Antibody variants against an ANTAR domain-containing protein

The target is an ANTAR domain-containing protein from Actinomycetes: MNDDDQEFVEHWCMQVGTRAVSGSPLLGLAGLCLGHTARRFGHLSDEALALAQSLAARAEVDPSDVDGRALDGLDDVRSFLHLW

The starting antibody Fv, numbered sequentially along each chain, is: VH: EVQLQESGPSLVKPSQTLSLTCSVTGDSKSSSSWSWIRKFPGNKLEYMGYINRYGIAVYHPSLKSRISITRDTSKNQYYLQLNSVTTEDTATYYCARTRNSYWGQGTSVTVSS VL: DIVLTQSPATLSVTPGDSVSLSCRASQSVLNQLHWYQQKSHESPRLLIKYAKYLASGIPSRFSGSGSGTDFTLSINSVETEDFGMYFCQQDYRGPWTFGGGTKLEIK

Predicted structure:
């Protein structure tokens, strides 16, 4: 995997994570994929980081809106990017 | 119900190492991070650091040179080690599960000659 | 580090009064601001998550508002069990930090 692959994956996560309707399993998946992206490449764009935080907040507030995979995704982002 | 219990010495001498254990009981493990937090005299709270489900620890920059957070997942235990303590490390120490707001009862530690 | 400044430091009230506690962040934390209560000899208890959402088991007399840098915890009709310390906490950017607290005490 290279930098072009990361940009593709981030773009997909951004498209899905901002456009999918509430309750869609794609919202949790997008959050989780951002975590996998951070783990694999050691970096996220500011926009992707903000999305990971937003999806996790929605999941913690209402699991029927965004499922718990978004929480796992944010934990991965924070840990693998050495962020809090 | 998830329950957390801190244990360790209540008195530690300056320059020694403070070692605390957090024992967790309750539900099956989940994808969670576990934190160490301390409350100083005067009600100031400080996040010391956390450890994630992969065993990766992240530390407060001011403590990074002398702190270690580790775990034993088979025992559901999380450990804090703070080296070279001074009287300014006197505090009540808590472990907590992040985001889910489960906290231990706290253990009071005094650093004194 | 993001500094959270709580005011007032102490708030003296009679049961039945309604009160508001302020938390101001030195930079935006979006909505990642949480409120805790700590009574004497007890561990902190989560009251409000993400600025405005009640944690499980918290009475509806508690509410939160704000975003960015300016946040408020409100207690409608204070009850005797509400006296104690209140802390705001952010987890938007590391290191995660707490406010200095507001002591709610009986007048």
């Amino acid at each position: 995997m290279n930098d072009d692959d990361q940009e593709f994956v981030e773009h997909w996560c951004m498209q899905v994570g901002t456009r999918a309707v509430s309750g869609s399993p794609l919202l949790g998946l997008a959050g989780l994929c951002l975590g996998h992206t951070a783990r694999r490449f050691g970096h996220l764009s500011d926009e992707a980081l903000a999305l990971a935080q937003s999806l996790a907040a929605r999941a913690e507030v209402d699991p029927s809106d965004v499922d718990g995979r978004a929480l796992d995704g944010l934990d991965d982002v924070r840990s693998f990017l050495h962020l809090w | 119900e998830v329950q957390l219990q801190e244990s360790g010495p209540s008195l530690v001498k300056p320059s020694q190492t403070l070692s605390l254990t957090c024992s967790v009981t309750g539900d099956s493990k989940s994808s969670s991070s576990w934190s160490w937090i301390r409350k100083f005299p005067g009600n100031k709270l400080e996040y010391m650091g956390y450890i994630n489900r992969y065993g990766i620890a992240v530390y407060h920059p001011s403590l990074k040179s002398r702190i270690s957070i580790t775990r034993d997942t088979s025992k559901n235990q999380y450990y804090l080690q703070l080296n070279s303590v001074t009287t300014e490390d006197t505090a009540t120490y808590y472990c907590a599960r992040t985001r889910n707001s489960y906290w231990g009862q706290g253990t009071s530690v005094t650093v004194s000659s | 580090d993001i500094v959270l400044t709580q005011s007032p430091a102490t708030l003296s009230v009679t049961p039945g009064d309604s009160v508001s506690l302020s938390c101001r962040a030195s930079q935006s934390v979006l909505n990642q601001l949480h409120w805790y209560q700590q009574k004497s000899h007890e561990s902190p208890r989560l009251l409000i998550k993400y600025a405005k959402y009640l944690a499980s088991g918290i009475p509806s007399r508690f509410s939160g508002s704000g975003s960015g840098t300016d946040f408020t915890l409100s207690i409608n009709s204070v009850e005797t069990e509400d006296f104690g310390m209140y802390f705001c906490q952010q987890d938007y950017r590391g290191p995660w930090t707490f406010g200095g607290g507001t002591k709610l005490e009986i007048k």

All structures and effects on binding described here are computational predictions, not measurements.

The first variant is heavy-chain Y54K + light-chain Y53H. In the starting design, Y54 in CDR-H2 rests against target D76 and F80, and Y53 in CDR-L2 against target V61. Predicted affinity increases, and this becomes the baseline. K54 forms a salt bridge with D76, despite lying near target R39, and H53 stays on V61. The salt bridge to target D75 passes from heavy-chain R99 to heavy-chain R53. Added positive charge may suit this acidic helix, but neither substitution is tested alone.

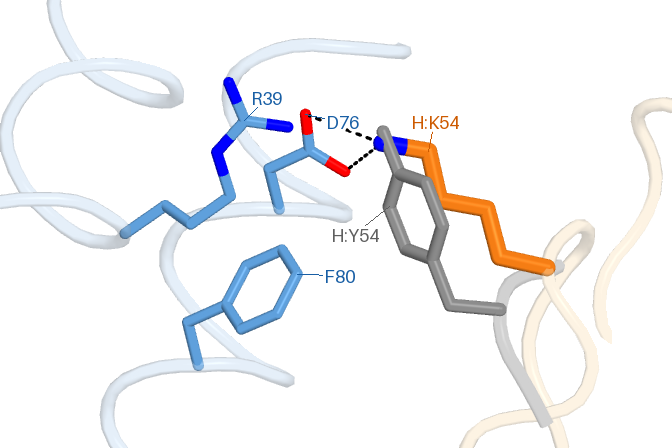
Heavy-chain Y54K is shown with target R39, D76 and F80, with the old side chain gray, the new one orange and target residues blue. Dashes in these pictures mark polar contacts in a single prediction; only those that persist from model to model count as bonds in the text.

Heavy-chain Y50F + light-chain H53R alters a CDR-H2 tyrosine that only grazes target R78, S79, L83 and W84, and the histidine on target V61. Computed binding goes down sharply. F50 leans on R78 and S79, and R53 still meets V61, but heavy-chain N52 and I56 lose contact with target D75 and S79, respectively. The missing hydroxyl or a charge beside the nonpolar valine could be responsible.

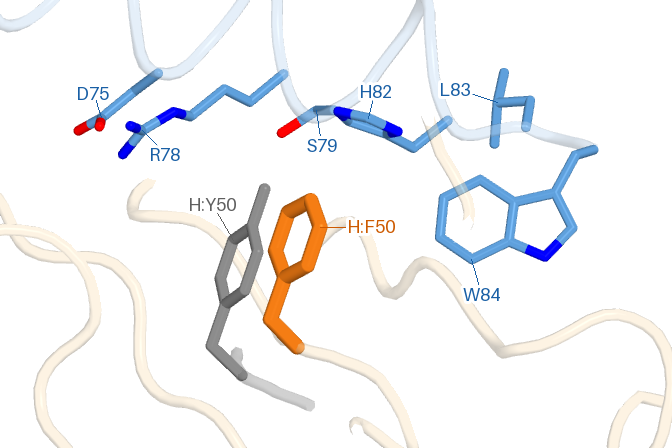
Heavy-chain Y50F is shown with target R78, S79, L83 and W84.

Next comes heavy-chain Y59L + light-chain Y50L + D91H + W96E. Y59 brushes target W84, while light-chain Y50 covers target A57 and E60 and hydrogen-bonds to E60. In CDR-L3, D91 holds target R78 by a salt bridge and a backbone hydrogen bond, and W96 lies against R78 and W84. The variant scores far below the baseline, with no reliable placement on the target. Stripping two aromatic rings from the interface is a plausible cause.

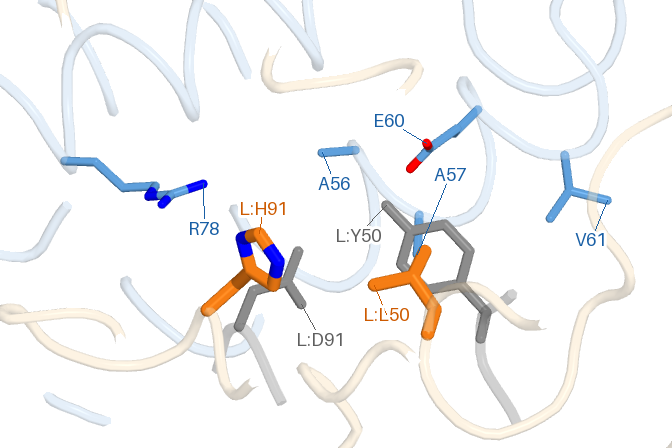
Light-chain Y50L and D91H are shown with target A57, E60, V61 and R78.

In heavy-chain I56T + light-chain W96Y, the outgoing isoleucine touches target S79 and F80, and the tryptophan touches target R78 and W84. The result is a predicted loss. T56 keeps only S79, while Y96 hydrogen-bonds to R78 and stays against W84. Both side chains are smaller and more polar, and the new bond may not repay the lost nonpolar surface.

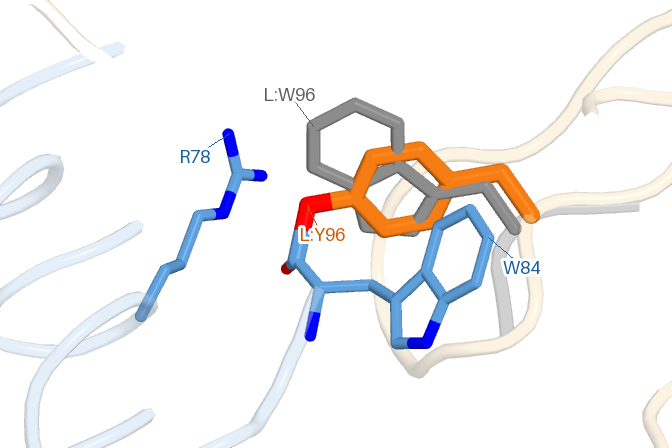
Light-chain W96Y is shown with target R78 and W84.

Heavy-chain Y59L + light-chain H53F changes the tyrosine at the edge of target W84 and the histidine on target V61. The pair is predicted to be harmless but no improvement, so the baseline stays. L59 and F53 keep the same contacts, and light-chain G94 and P95 pick up W84. V61 appears to accept different rings, and heavy-chain position 59 seems peripheral.

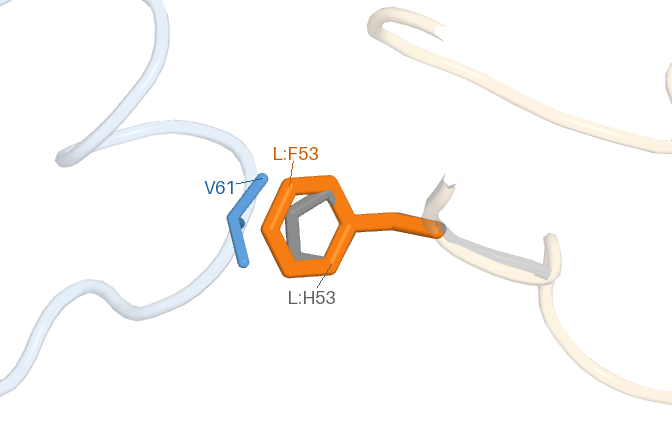
Light-chain H53F is shown with target V61.

Heavy-chain Y50H + K54Y replaces the tyrosine loosely bordering target R78, S79, L83 and W84, and the lysine paired with target D76. Computed binding goes up, and both substitutions are carried forward. H50 settles against W84, and the restored Y54 hydrogen-bonds to D76 while contacting target F80. Light-chain Q32 also gains a hydrogen bond to target Q53. Tyrosine may serve both the acid and the ring without bringing a charge near target R39, although H50 could equally explain the gain.

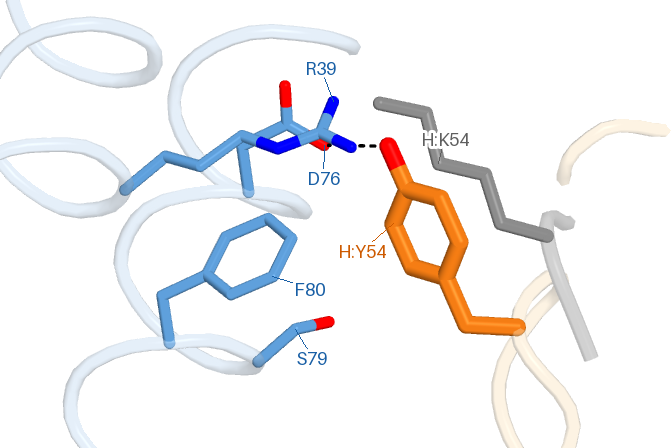
Heavy-chain K54Y is shown with target R39, D76, S79 and F80.

With heavy-chain N52T + light-chain W96L, the residues at stake are a CDR-H2 asparagine hydrogen-bonded to target S79 and the tryptophan on target W84. Predicted affinity decreases. T52 preserves the hydrogen bond and L96 still reaches W84, but light-chain P95 loses W84 and heavy-chain R99 loses target E60, while a few contacts form elsewhere. As with W96Y, a smaller side chain may support the target's tryptophan less well.

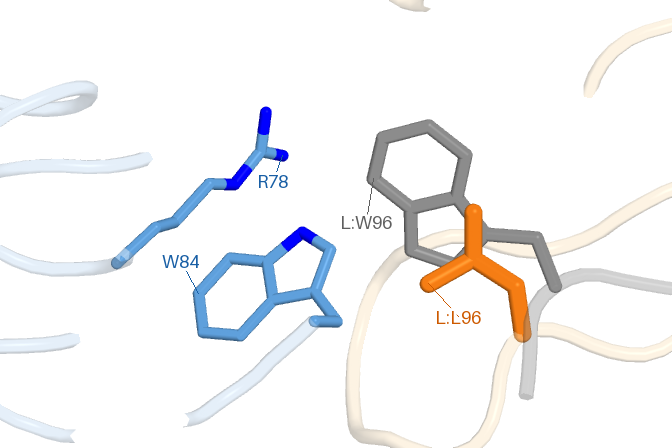
Light-chain W96L is shown with target R78 and W84.

Heavy-chain N52P + Y59L again changes the asparagine bonded to target S79, along with the tyrosine skirting target W84. It scores below the baseline. P52 touches S79 but cannot donate a hydrogen bond, and the neighboring heavy-chain R53 and Y54 lose polar links to target D75 and D76. Since Y59L was tolerated earlier, a proline distorting CDR-H2 is the likelier explanation.

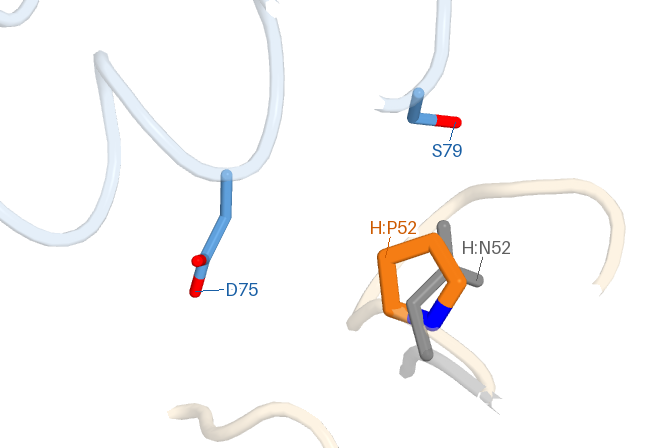
Heavy-chain N52P is shown with target D75 and S79.

Heavy-chain R53K + light-chain Q32H exchanges an arginine salt-bridged to target D72, D75 and D76, and a CDR-L1 glutamine hydrogen-bonded to target Q53. This brings a predicted gain and a new baseline. K53 only skims the aspartates, and H32 rests against Q53. The contacts do not explain the improvement, since polar bonds are lost at both sites.

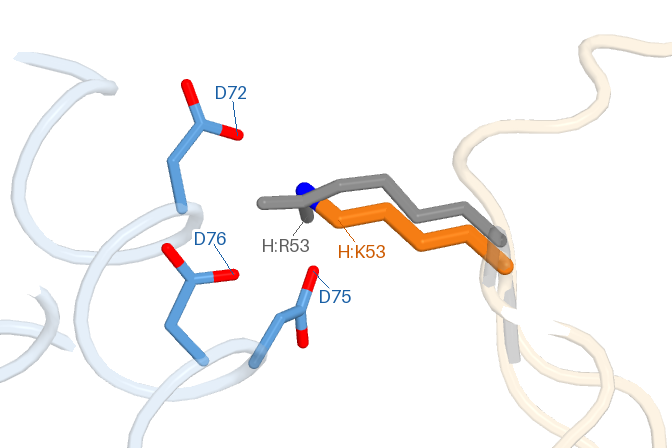
Heavy-chain R53K is shown with target D72, D75 and D76.

The next variant is heavy-chain R99T + light-chain P95F. R99, in CDR-H3, lies along target L71 and forms a salt bridge with target D75, while P95 touches target W84. Predicted affinity decreases steeply, and the modelled complex is too uncertain to interpret. Threonine lacks arginine's reach and charge, and replacing the proline may also reshape CDR-L3.

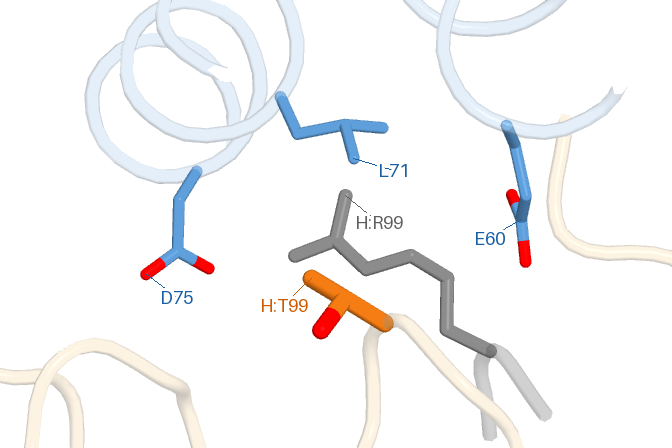
Heavy-chain R99T is shown with target E60, L71 and D75.

Heavy-chain H50Y + R99M + light-chain P95Y + W96H changes the same arginine on target L71 and D75, together with three residues surrounding target W84. The combination is predicted to be very harmful and yields no dependable binding geometry. Methionine offers length but cannot pair with D75, and the site around W84 is extensively rebuilt, so either could account for the loss.

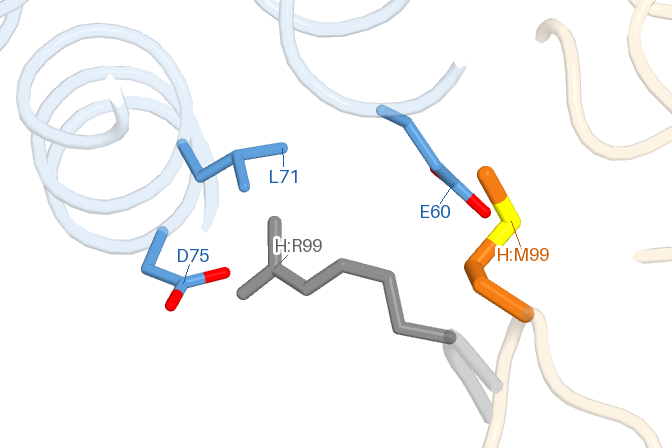
Heavy-chain R99M, laid onto the baseline's pose, is shown with target E60, L71 and D75.

Heavy-chain H50Y + V58Y substitutes two CDR-H2 residues that both touch target W84. Computed binding goes far down, and the antibody finds no convincing position on the target. Two larger rings may be hard to accommodate with the rest of this baseline unchanged, though no contacts are available to confirm that.

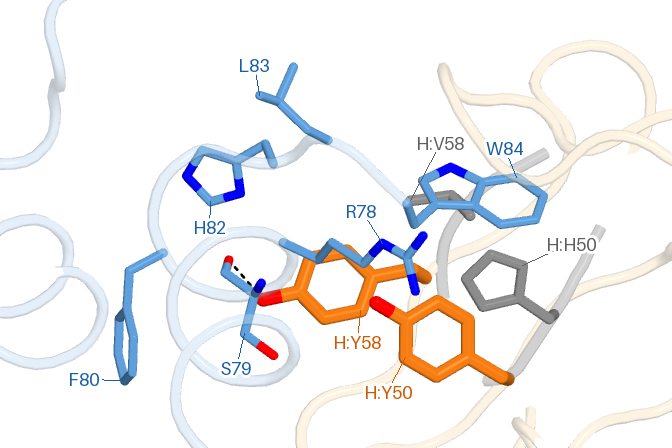
Heavy-chain V58Y and H50Y are shown with target R78, S79, L83 and W84.

In heavy-chain Y54V + light-chain H32S + Y92S + G94I, the original Y54 hydrogen-bonds to target D76 and touches target S79 and F80. H32 and Y92 flank target Q53, which also bonds to the Y92 backbone, and G94 lies just within reach of target W84. The predicted loss is large, with no trustworthy structure. Three rings give way to short side chains, probably leaving both D76 and Q53 poorly covered.

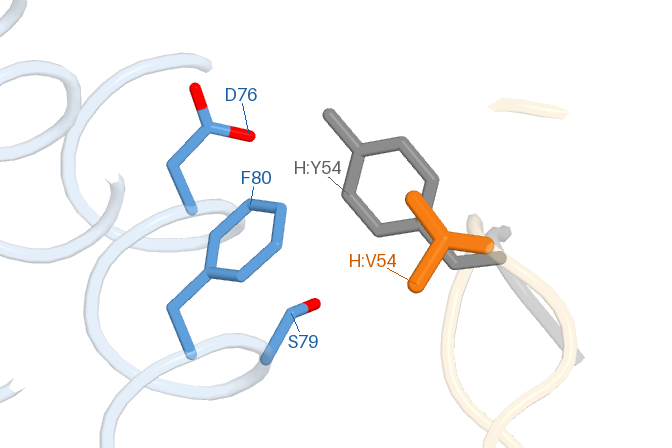
Heavy-chain Y54V is shown with target D76, S79 and F80.

Heavy-chain Y59I + light-chain H53K + R93Y + P95Q follows. Y59 and P95 border target W84, H53 sits on target V61, and R93 hydrogen-bonds to target Q53. This variant scores far below the baseline, and its placement is unresolved. Like earlier large losses, it puts a positive charge by V61 and removes P95, which makes both changes suspect without proving either.

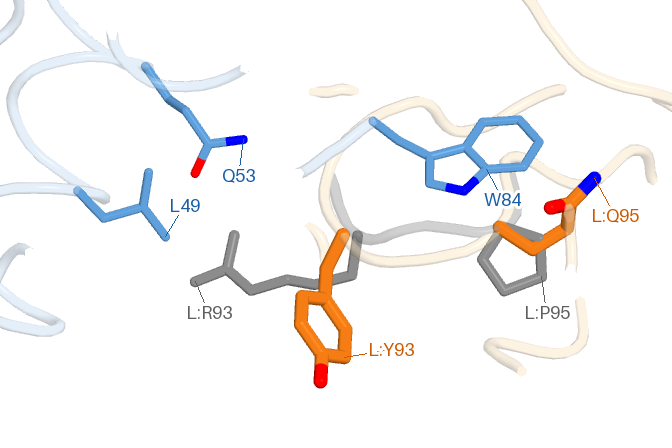
Light-chain R93Y and P95Q, laid onto the baseline's pose, are shown with target L49, Q53 and W84.

Heavy-chain Y54Q + light-chain Y50F + Y92D + G94A alters the tyrosines that hydrogen-bond to target D76, E60 and Q53, respectively, and the glycine near target W84. Predicted affinity decreases greatly, leaving no credible complex. F50 lacks a hydroxyl to offer E60, the other two tyrosines lose their rings, and D92 adds negative charge against an acidic target. Any of these could contribute.

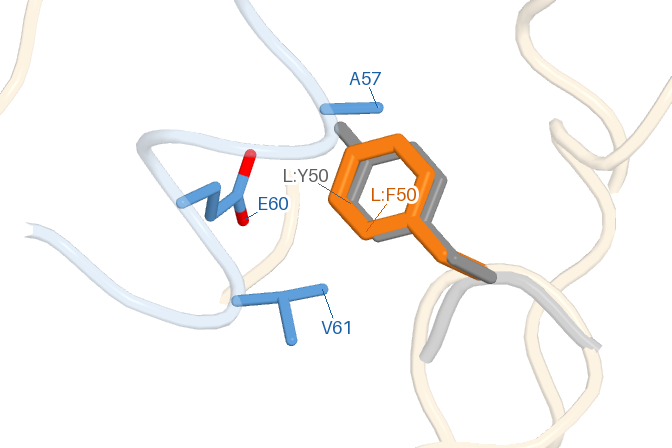
Light-chain Y50F, laid onto the baseline's pose, is shown with target A57, E60 and V61.

Heavy-chain V58Y + light-chain R93K replaces the valine on target W84 and the arginine bonded to target Q53. The pair is predicted to be strongly harmful. Y58 hydrogen-bonds to the backbone of target S79 and spreads across target H82, L83 and W84, while K93 makes no lasting contact. Extra contacts at Y58 evidently do not ensure a predicted gain, and the cause of the drop is unclear.

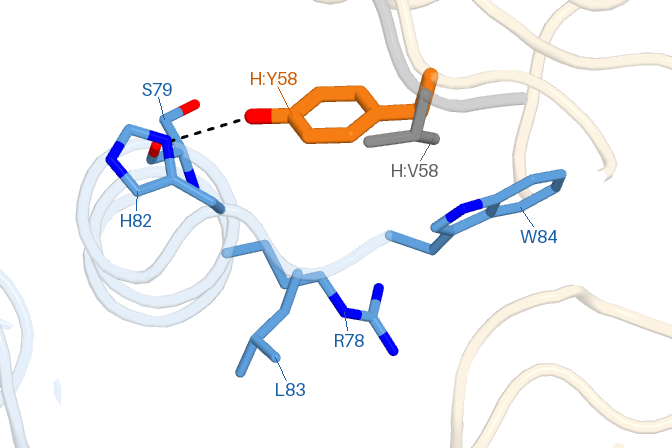
Heavy-chain V58Y is shown with target S79, H82, L83 and W84.

Heavy-chain H50Y + V58Y + light-chain D91N + R93V revisits the two residues on target W84. It also changes D91, now only loosely near target Q53 and R78, and R93, bonded to Q53. Computed binding goes up, and all four are kept. Y50 contacts W84, and Y58 covers target L83 and W84 and hydrogen-bonds to the R78 backbone. N91 stays marginal and V93 has no consistent contact, while heavy-chain K53 gains a salt bridge to target D72 and heavy-chain N100 a backbone bond to target E60.

The same heavy-chain pair alone gave a large predicted loss, so the light-chain pair makes the difference, although its two members cannot be separated. Removing these charges may let CDR-L3 adjust to the tyrosines, an indirect effect that the contacts do not demonstrate.

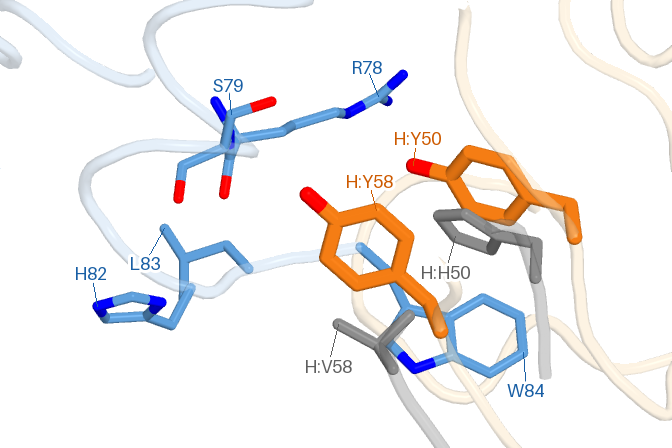
Heavy-chain V58Y and H50Y are shown with target R78, S79, L83 and W84.

That variant is the best overall, scoring far above the start with a confidently modelled interface. It carries heavy-chain R53K + V58Y and light-chain Q32H + Y53H + D91N + R93V, with heavy-chain positions 50 and 54 back at tyrosine.

Its sequences are: VH: EVQLQESGPSLVKPSQTLSLTCSVTGDSKSSSSWSWIRKFPGNKLEYMGYINKYGIAYYHPSLKSRISITRDTSKNQYYLQLNSVTTEDTATYYCARTRNSYWGQGTSVTVSS VL: DIVLTQSPATLSVTPGDSVSLSCRASQSVLNHLHWYQQKSHESPRLLIKYAKHLASGIPSRFSGSGSGTDFTLSINSVETEDFGMYFCQQNYVGPWTFGGGTKLEIK

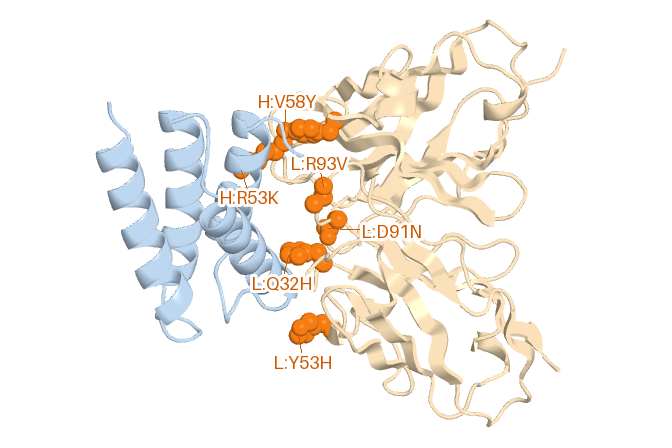
The final complex is shown with the target pale blue, the binder pale orange and side chains that differ from the start as orange spheres.

The predictions favor a largely aromatic enclosure for target W84, built from heavy-chain Y47, Y50 and Y58 and light-chain P95 and W96. Along the target's acidic helix, they favor positive side chains at heavy-chain 53 and 99, with K53 meeting D72 and D75, and R99 reaching L71, D75 and E60. Heavy-chain N52 and Y54 supply hydrogen bonds to target S79 and D76. On the other helix, the preference is for rings: light-chain Y50 across target A57, E60 and V61, light-chain H53 or a phenylalanine on V61, and light-chain H32 and Y92 around target Q53.

The predictions argue against shrinking light-chain W96, replacing light-chain P95 or Y50, neutralizing heavy-chain R99, putting proline at heavy-chain 52, or placing a positive charge beside target V61. Each of these was tried alongside other substitutions, so the cautions are provisional. Heavy-chain Y58 is favored only in the design that also has heavy-chain Y50 and light-chain N91 and V93, and those four are best carried together.